Designing a nanobody against a HigA family antidote protein

The target is a bacterial addiction module antidote protein of the HigA family.

Target sequence: MAQLPPITPGELLSEEFLEPMGITPYRLAKEIGVPLTRIGAILKQGRSITADTDLRLCRFFGLSEGYWLRAQALHDLVVQRRQIADQLERIHPHQPATV

Starting nanobody, numbered sequentially along the chain: QVQLVESGGGSVQAGGSLRLSCAASGNIRFVYYMGWFRQAPGKEREGVAALIVQLGSTYYADSVKGRFTVSLDNAKNTVYLQMNSLKPEDTALYYCAAEKYYPPDPFAGESKYTYWGQGTQVTVSA

Predicted starting complex, target first:
């Protein structure tokens, strides 16, 4: 059963925003007021999105605040779910009392 | 950018089964949700089943739990809706939908899904 590679926030930023809009990492860094090295690390090295970076990106692209943090959370859930699937099966769901 | 094509609709007697397919093509790398909606004549479109593509988690409307199963074939980029124990109340035009957002709830308003198929008719006779 094939599994899709988890989508990183850097891949999302590059493929769905920068490339289609013709925005370079240099221009982005300048427009949102962060060092180019931060943008480079997010795009190429998978650096985690901070709240500061999320807010700046969301302002620039007109997105709801937290957009990038939610993308990162999904990525982390997929990675972790695949790593601990067996352990999760040993956890019994809490069954609330029936009214 | 994302095209969705449904198939598998038809007519069946109550108690019967059908399997709907939704083939996705185009720029699908960043589709987070895929799901099924339905609309009966004179009614609002309602969510039926959905899944988170990357995680595989599934969600169902209460009216179809235990009878319908949604699944994904990643190799074919196709989502299926297996419909068992069909009832006349299940008669509707069934739509496949996809979304690139990560909203809090896969059923959070049909207006949040950006990409839609044309729909496939399911008719269940008493």
């Amino acid at each position: 059963m094939a599994q899709l590679p988890p989508i990183t926030p850097g891949e999302l930023l590059s493929e769905e925003f920068l490339e289609p809009m013709g925005i370079t990492p240099y221009r982005l860094a300048k427009e949102i007021g962060v060092p180019l090295t931060r943008i480079g690390a997010i795009l190429k090295q998978g650096r985690s999105i901070t709240a500061d970076t999320d807010l700046r990106l969301c302002r620039f692209f007109g997105l709801s605040e937290g957009y990038w943090l939610r993308a990162q959370a999904l990525h982390d859930l997929v990675v972790q779910r695949r790593q601990i699937a067996d352990q999760l099966e040993r956890i019994h769901p809490h069954q609330p009392a029936t009214v | 950018q994302v095209q969705l094509v449904e198939s598998g609709g038809g007519s069946v007697q109550a108690g019967g089964s059908l399997r709907l397919s939704c083939a996705a093509s185009g720029n699908i790398r960043f589709v987070y949700y895929m799901g099924w909606f339905r609309q009966a004549p004179g009614k609002e479109r309602e969510g039926v089943a959905a899944l988170i593509v990357q995680l595989g988690s599934t969600y169902y409307a209460d009216s179809v739990k235990g009878r319908f199963t949604v699944s994904l074939d990643n190799a074919k980029n196709t989502v299926y809706l297996q419909m068992n124990s069909l009832k006349p109340e299940d008669t509707a035009l069934y739509y496949c939908a996809a979304e690139k957002y990560y909203p809090p709830d896969p059923f959070a308003g049909e207006s949040k899904y950006t990409y839609w198929g044309q729909g496939t008719q399911v008719t269940v006779s008493a």

Every structure and outcome here is a computed prediction, and none has been tested by experiment.

We begin with N27S/R29K/Y32E, all in CDR1, and this variant is predicted to bind worse than the starting design. Originally, the binder's Asn27 hydrogen-bonds to the target's Glu16, Arg29 lies against Ile7 and forms a salt bridge with Glu11, and Tyr32 rests on Leu74. The variant cannot be placed reliably on the target. A glutamate beside a leucine is an unlikely match, but we cannot single out one substitution. The start remains our working design.

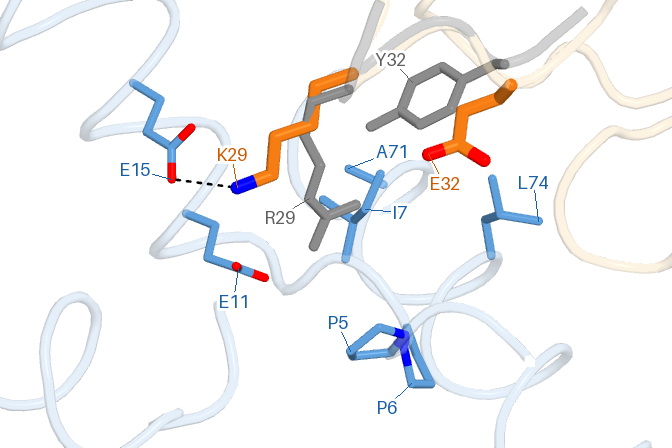
R29K and Y32E near the target's Ile7, Glu11 and Leu74, with old side chains gray, new ones orange and target residues blue. Here and below, any dashes link polar atoms that lie close in one sampled model; some don't hold up in repeat predictions, and the text doesn't count them.

Under R29Y alone, interaction with the target is expected to be disfavored. Again no dependable pose emerges. Tyrosine cannot form the salt bridge to the target's Glu11, which suggests that the charge helps to anchor CDR1. We keep arginine.

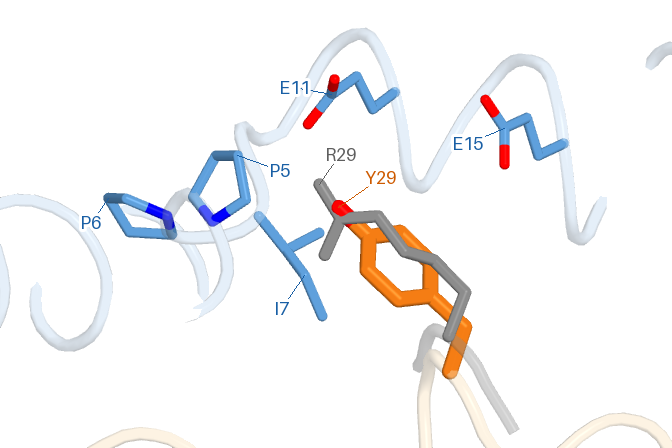
R29Y beside the target's Pro5, Pro6, Ile7, Glu11 and Glu15.

Next, I52L/P103V makes predicted binding much stronger. In CDR2, Leu52 sits on the target's Leu74, just as isoleucine did. In CDR3, Pro103 had no lasting contact, whereas valine grazes the target's Arg70, and the binder's Pro104 now settles against that arginine. Meanwhile, Leu55 loses touch with the target's Arg81, and Tyr102 gives up its backbone hydrogen bond to Arg70. These exchanges hardly explain so large a gain, and either substitution could be responsible. Both enter the working design.

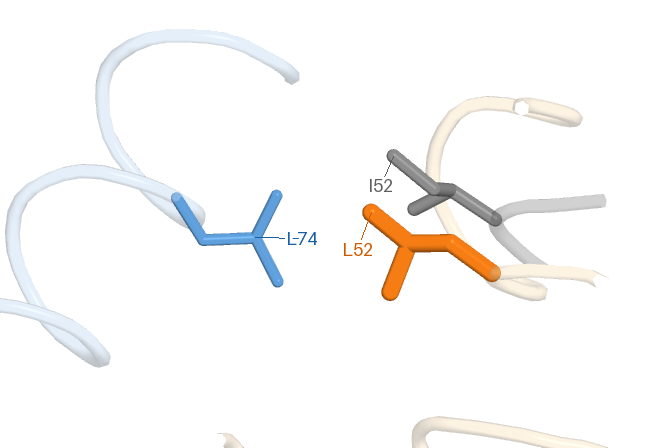
I52L next to the target's Leu74.

For the binder carrying Q54D, modelled association is less favorable than for the working design. Gln54, in CDR2, lies against the target's Ile7, while aspartate leaves it and only brushes Leu74 and Val78. A shorter, charged side chain probably suits these hydrophobic surroundings poorly, so glutamine stays.

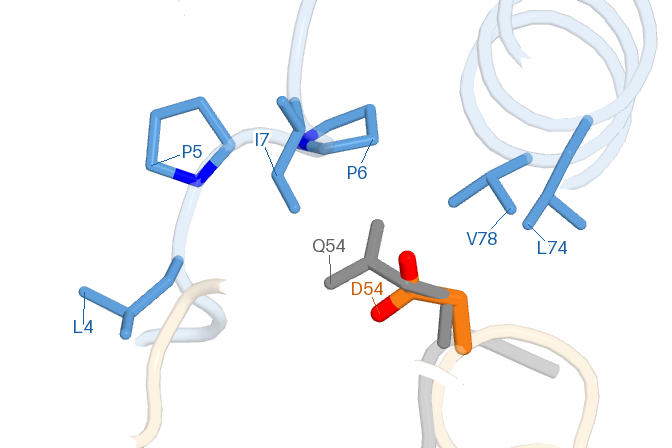
Q54D among the target's Pro5, Ile7, Leu74 and Val78.

With Y32F/L55F, the complex is predicted to form far less readily. Position 32 keeps the target's Ile7 but trades Leu74 for Leu12. Phe55 extends the leucine's contacts with Leu74 and Val78 to Leu77 and Arg81, adding a backbone hydrogen bond to the latter. However, the binder's Arg29 loses both Ile7 and its hydrogen bond to the Pro5 backbone. Perhaps the gain in CDR2 comes at the price of unseating CDR1. We keep neither substitution.

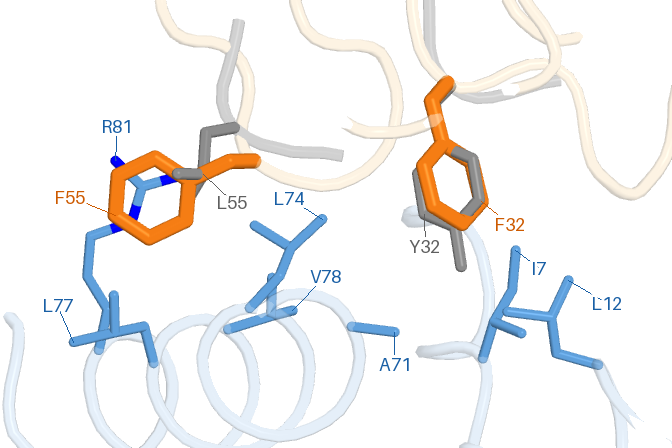
Y32F and L55F with the target's Ile7, Leu12, Leu74, Leu77, Val78 and Arg81.

The Y32W/L55N/Y101F variant falls well short of the working design in computed binding. Trp32 adds the target's Leu12 to Ile7 and Leu74, while the polar Asn55 holds Leu74 but lets go of Val78. In CDR3, Tyr101 lay against the target's Leu63 and Tyr67, and phenylalanine shifts to Phe17 and Leu63. The binder's Tyr102 gains a backbone hydrogen bond to Tyr67 and contact with Ala71, but Arg29 loses Ile7 and Phe30 loses Leu12. The bulky tryptophan may be crowding its neighbors, though it is not tested alone. All three are dropped.

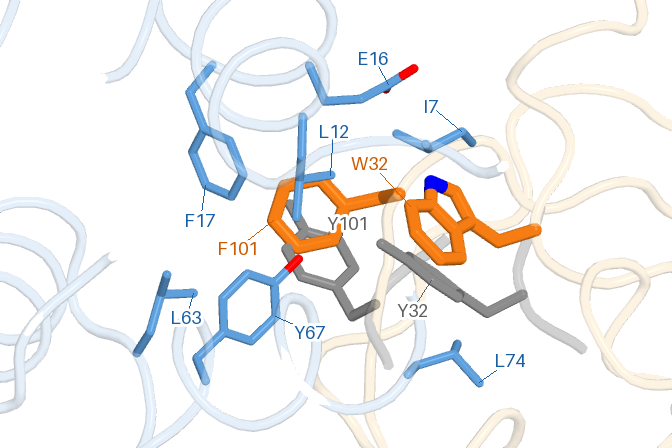
Y32W and Y101F with the target's Ile7, Leu12, Phe17, Leu63, Tyr67 and Leu74.

For F30M/Y101F/P104F, the model indicates much poorer binding. The ring of Phe30, in CDR1, spans the target's Ile7, Glu11, Leu12, Glu15 and Glu16, whereas methionine reaches only Ile7 and Glu15. Phe101 retains Tyr67 without Leu63, and Phe104 abandons the proline's contact with Arg70. New hydrogen bonds, from the binder's Gln54 to Arg82 and from framework Asn74 to the Ala2 backbone, apparently do not compensate. Every substituted position loses something, and the working design stands.

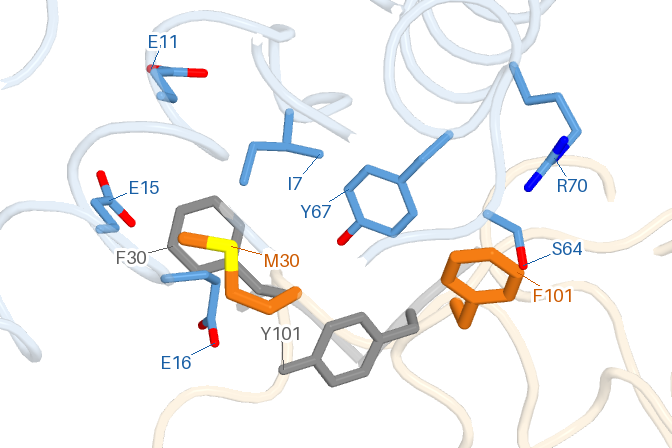
F30M and Y101F near the target's Ile7, Glu11, Glu15, Glu16, Tyr67 and Arg70.

Under R29Y/V103T, we expect a less favorable interaction. In the working design, Arg29 hydrogen-bonds to the backbone of the target's Pro5 and Pro6, lies along Pro5 and Ile7, and pairs with Glu11. This time tyrosine does find a place, against Leu4 and Ile7, with hydrogen bonds to the Pro5 backbone and Glu11. But the salt bridge and the bond to Pro6 are gone, and Thr103 loses the valine's light touch on Arg70. A neutral hydrogen bond seems an incomplete replacement for the charge pair, although the threonine may contribute. Neither is kept.

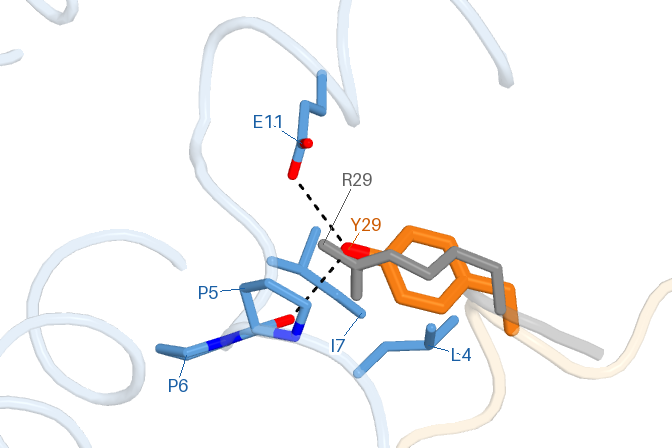
R29Y with the target's Leu4, Pro5, Pro6, Ile7 and Glu11.

Y101Q strengthens predicted binding. Glutamine gives up the target's Leu63, stays against Tyr67 and adds a hydrogen bond to Arg70. Its amide oxygen is a natural acceptor for an arginine, so this site may value a well-placed polar group over an aromatic ring. The binder's Tyr102 also recovers its backbone bond to Arg70, Asn27 bonds to Glu16 and Gln54 meets Leu74, while Pro104 eases away from Arg70. Here a single substitution earns the credit, and it joins the working design.

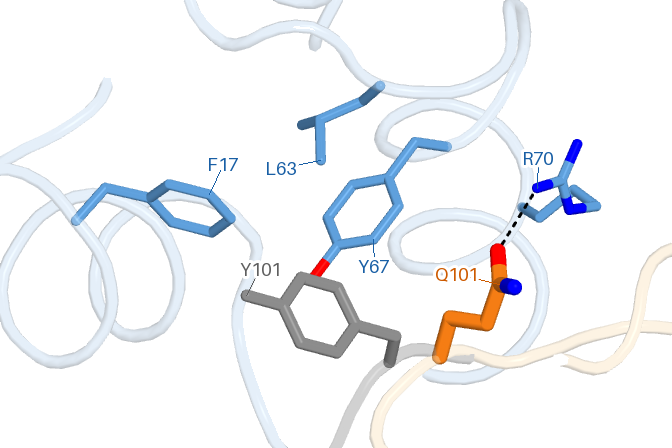
Y101Q among the target's Phe17, Leu63, Tyr67 and Arg70.

With R29S/V103W/P104L, predicted association is far less favorable than for the working design. Serine is too short to reproduce the arginine's bonds to the target's Pro5, Pro6 and Glu11, and it merely skims Ile7. Trp103 leans on Arg70 more fully than valine did, while Leu104 loses the proline's faint contact there. The missing arginine is a plausible cause, though the CDR3 changes are not separated from it. We discard the set.

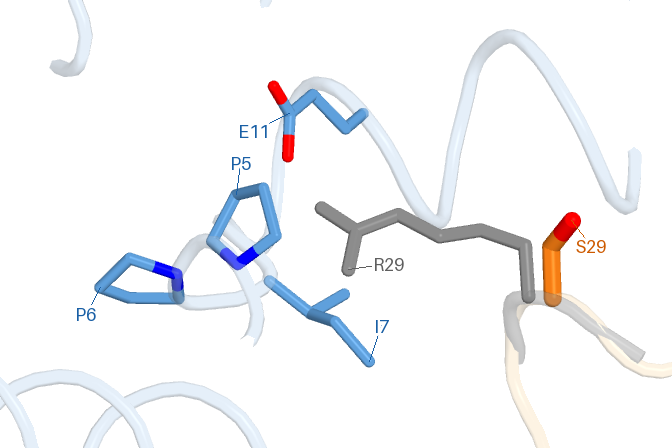
R29S beside the target's Pro5, Pro6, Ile7 and Glu11.

With Q101S/V103P, the modelled complex forms less readily. Serine still touches the target's Tyr67 but makes no hydrogen bond to Arg70, and the restored Pro103 grazes Arg70 much as valine does. The binder's Lys100 gains a backbone bond to Tyr67, and Pro104 returns to Arg70. The result fits the idea that position 101 needs glutamine's reach, but the proline could also matter. Gln101 and Val103 remain.

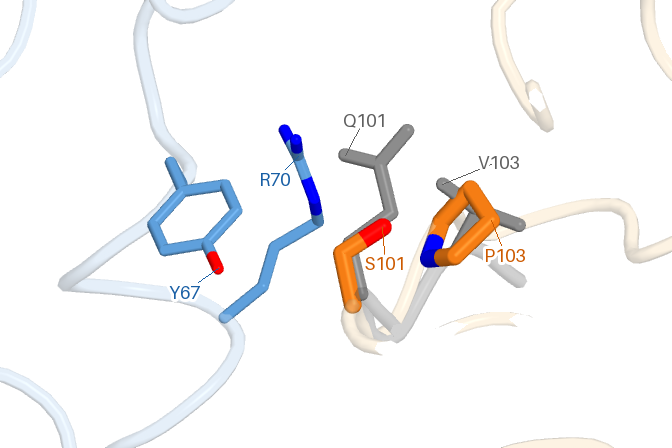
Q101S and V103P next to the target's Tyr67 and Arg70.

The V53I variant roughly matches the working design in predicted binding. Val53, in CDR2, only just reaches the target's Leu4, and isoleucine instead lies against Met1 and Ala2. At the same time, the binder's Arg29 loses its packing on Pro5 and its bond to the Pro6 backbone. The changes may cancel, or contact with the tip of the chain may be worth little. We stay with valine.

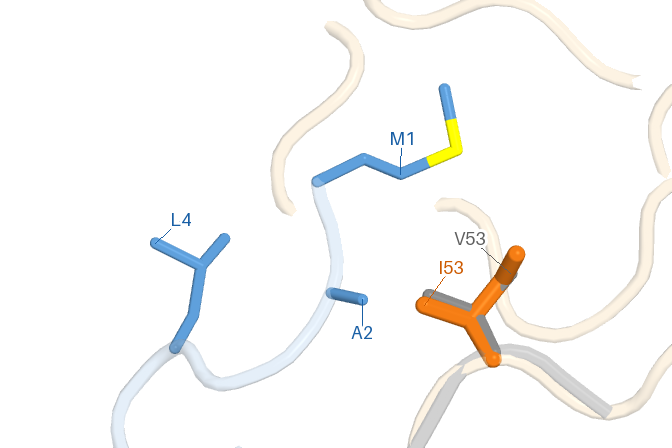
V53I near the target's Met1, Ala2 and Leu4.

The R29M variant is predicted to bind much worse. Methionine is long and flexible but has neither arginine's charge nor its hydrogen-bond donors. The bonds to the target's Pro5, Pro6 and Glu11 disappear, leaving glancing contacts with Leu4, Ile7 and Glu15, and a new bond from the binder's Asn74 to the Met1 backbone does not rescue it. This is good evidence that the charged, hydrogen-bonding end of arginine matters, so Arg29 stays.

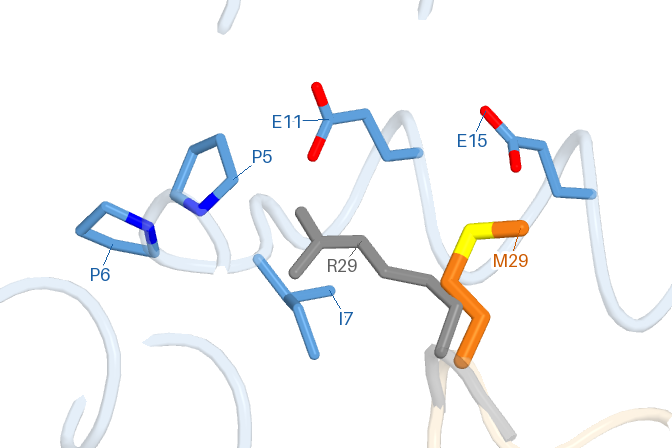
R29M with the target's Pro5, Pro6, Ile7, Glu11 and Glu15.

Under I28T/Y33F/M34I, the computed interaction is essentially unaffected. None of these CDR1 positions makes lasting contact with the target, before or after, which probably explains the tolerance. The working design is unchanged.

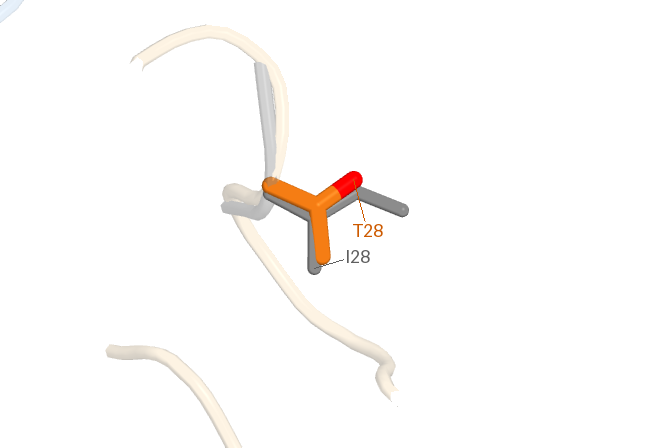
I28T, with no target residue close enough to be drawn.

V53I/E99L/K112L makes binding stronger in the prediction. Ile53 brushes the target's Leu4, as valine did, and positions 99 and 112 in CDR3 have no steady contact with the target either as charged residues or as leucines. The contacts therefore do not explain the gain. Since V53I alone made little difference, the leucines probably contribute, separately or in combination, perhaps by influencing the shape of the loop. All three are carried forward.

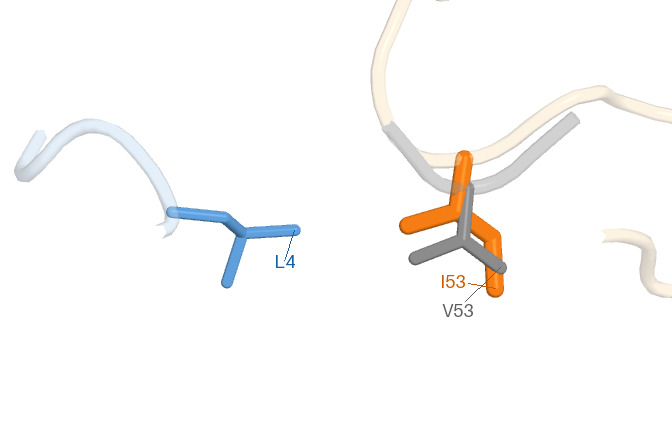
V53I beside the target's Leu4.

For the binder carrying F30L, association is expected to be weaker than for the working design. Leucine keeps the target's Ile7, Glu11, Leu12 and Glu16 but loses Glu15. The binder's Gln54 gains contact with Ile7 and a hydrogen bond to its backbone, evidently not enough. As with methionine, the replacement covers less of this patch than the broad phenyl ring, and we keep Phe30.

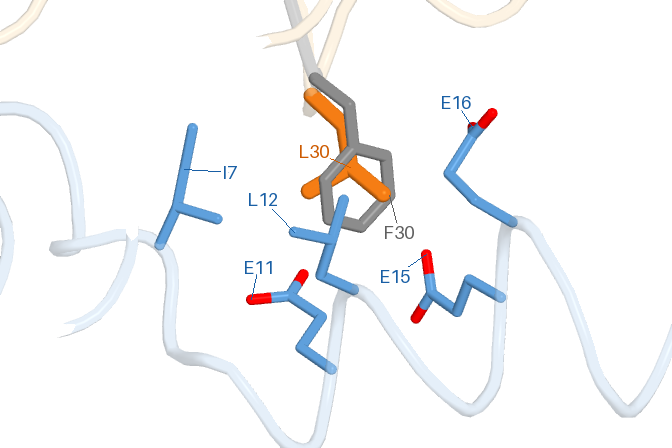
F30L among the target's Ile7, Glu11, Leu12, Glu15 and Glu16.

The best design overall thus comes from the V53I/E99L/K112L round and carries I52L/V53I/E99L/Y101Q/P103V/K112L. It has a confidently modelled interface and is predicted to bind far better than the start.

Final nanobody: QVQLVESGGGSVQAGGSLRLSCAASGNIRFVYYMGWFRQAPGKEREGVAALLIQLGSTYYADSVKGRFTVSLDNAKNTVYLQMNSLKPEDTALYYCAALKQYVPDPFAGESLYTYWGQGTQVTVSA

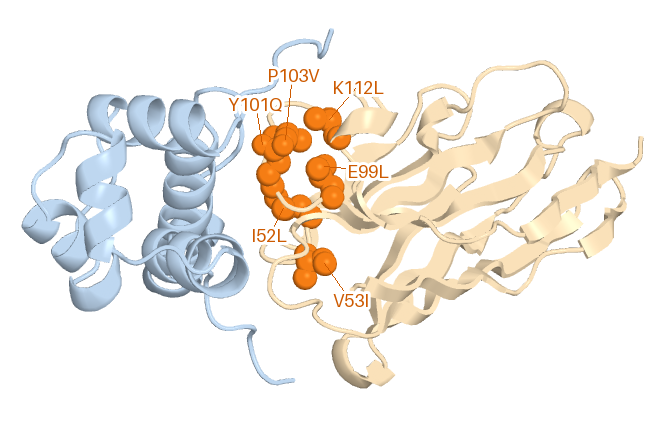
The whole final complex, with the target pale blue, the binder pale orange and the side chains that differ from the start as orange spheres.

So what does this target want? In CDR1, the predictions favor arginine at 29, to pair with the target's Glu11 and bond to the backbone of Pro5 and Pro6, and phenylalanine at 30, to cover Ile7, Leu12 and the nearby glutamates. Along the target's hydrophobic stretch around Leu74, they favor the binder's Tyr32, Leu52 and Leu55, with a neutral Gln54 that also bonds to the Pro5 backbone. In CDR3, they favor glutamine at 101 to engage the target's Arg70, in a setting where the binder's Lys100 pairs with Glu16 and Tyr102 and Pro104 rest against Arg70. Leu52 with Val103, and Ile53 with Leu99 and Leu112, are supported only as groups.

The predictions argue against replacing Arg29, giving up the ring at 30 or putting aspartate at 54. Variants that change Tyr32, Leu55 or Pro104 also fare poorly, though always alongside other substitutions. Extra contacts from a bulkier side chain are not enough in these models when the hold of Arg29 and Phe30 is loosened.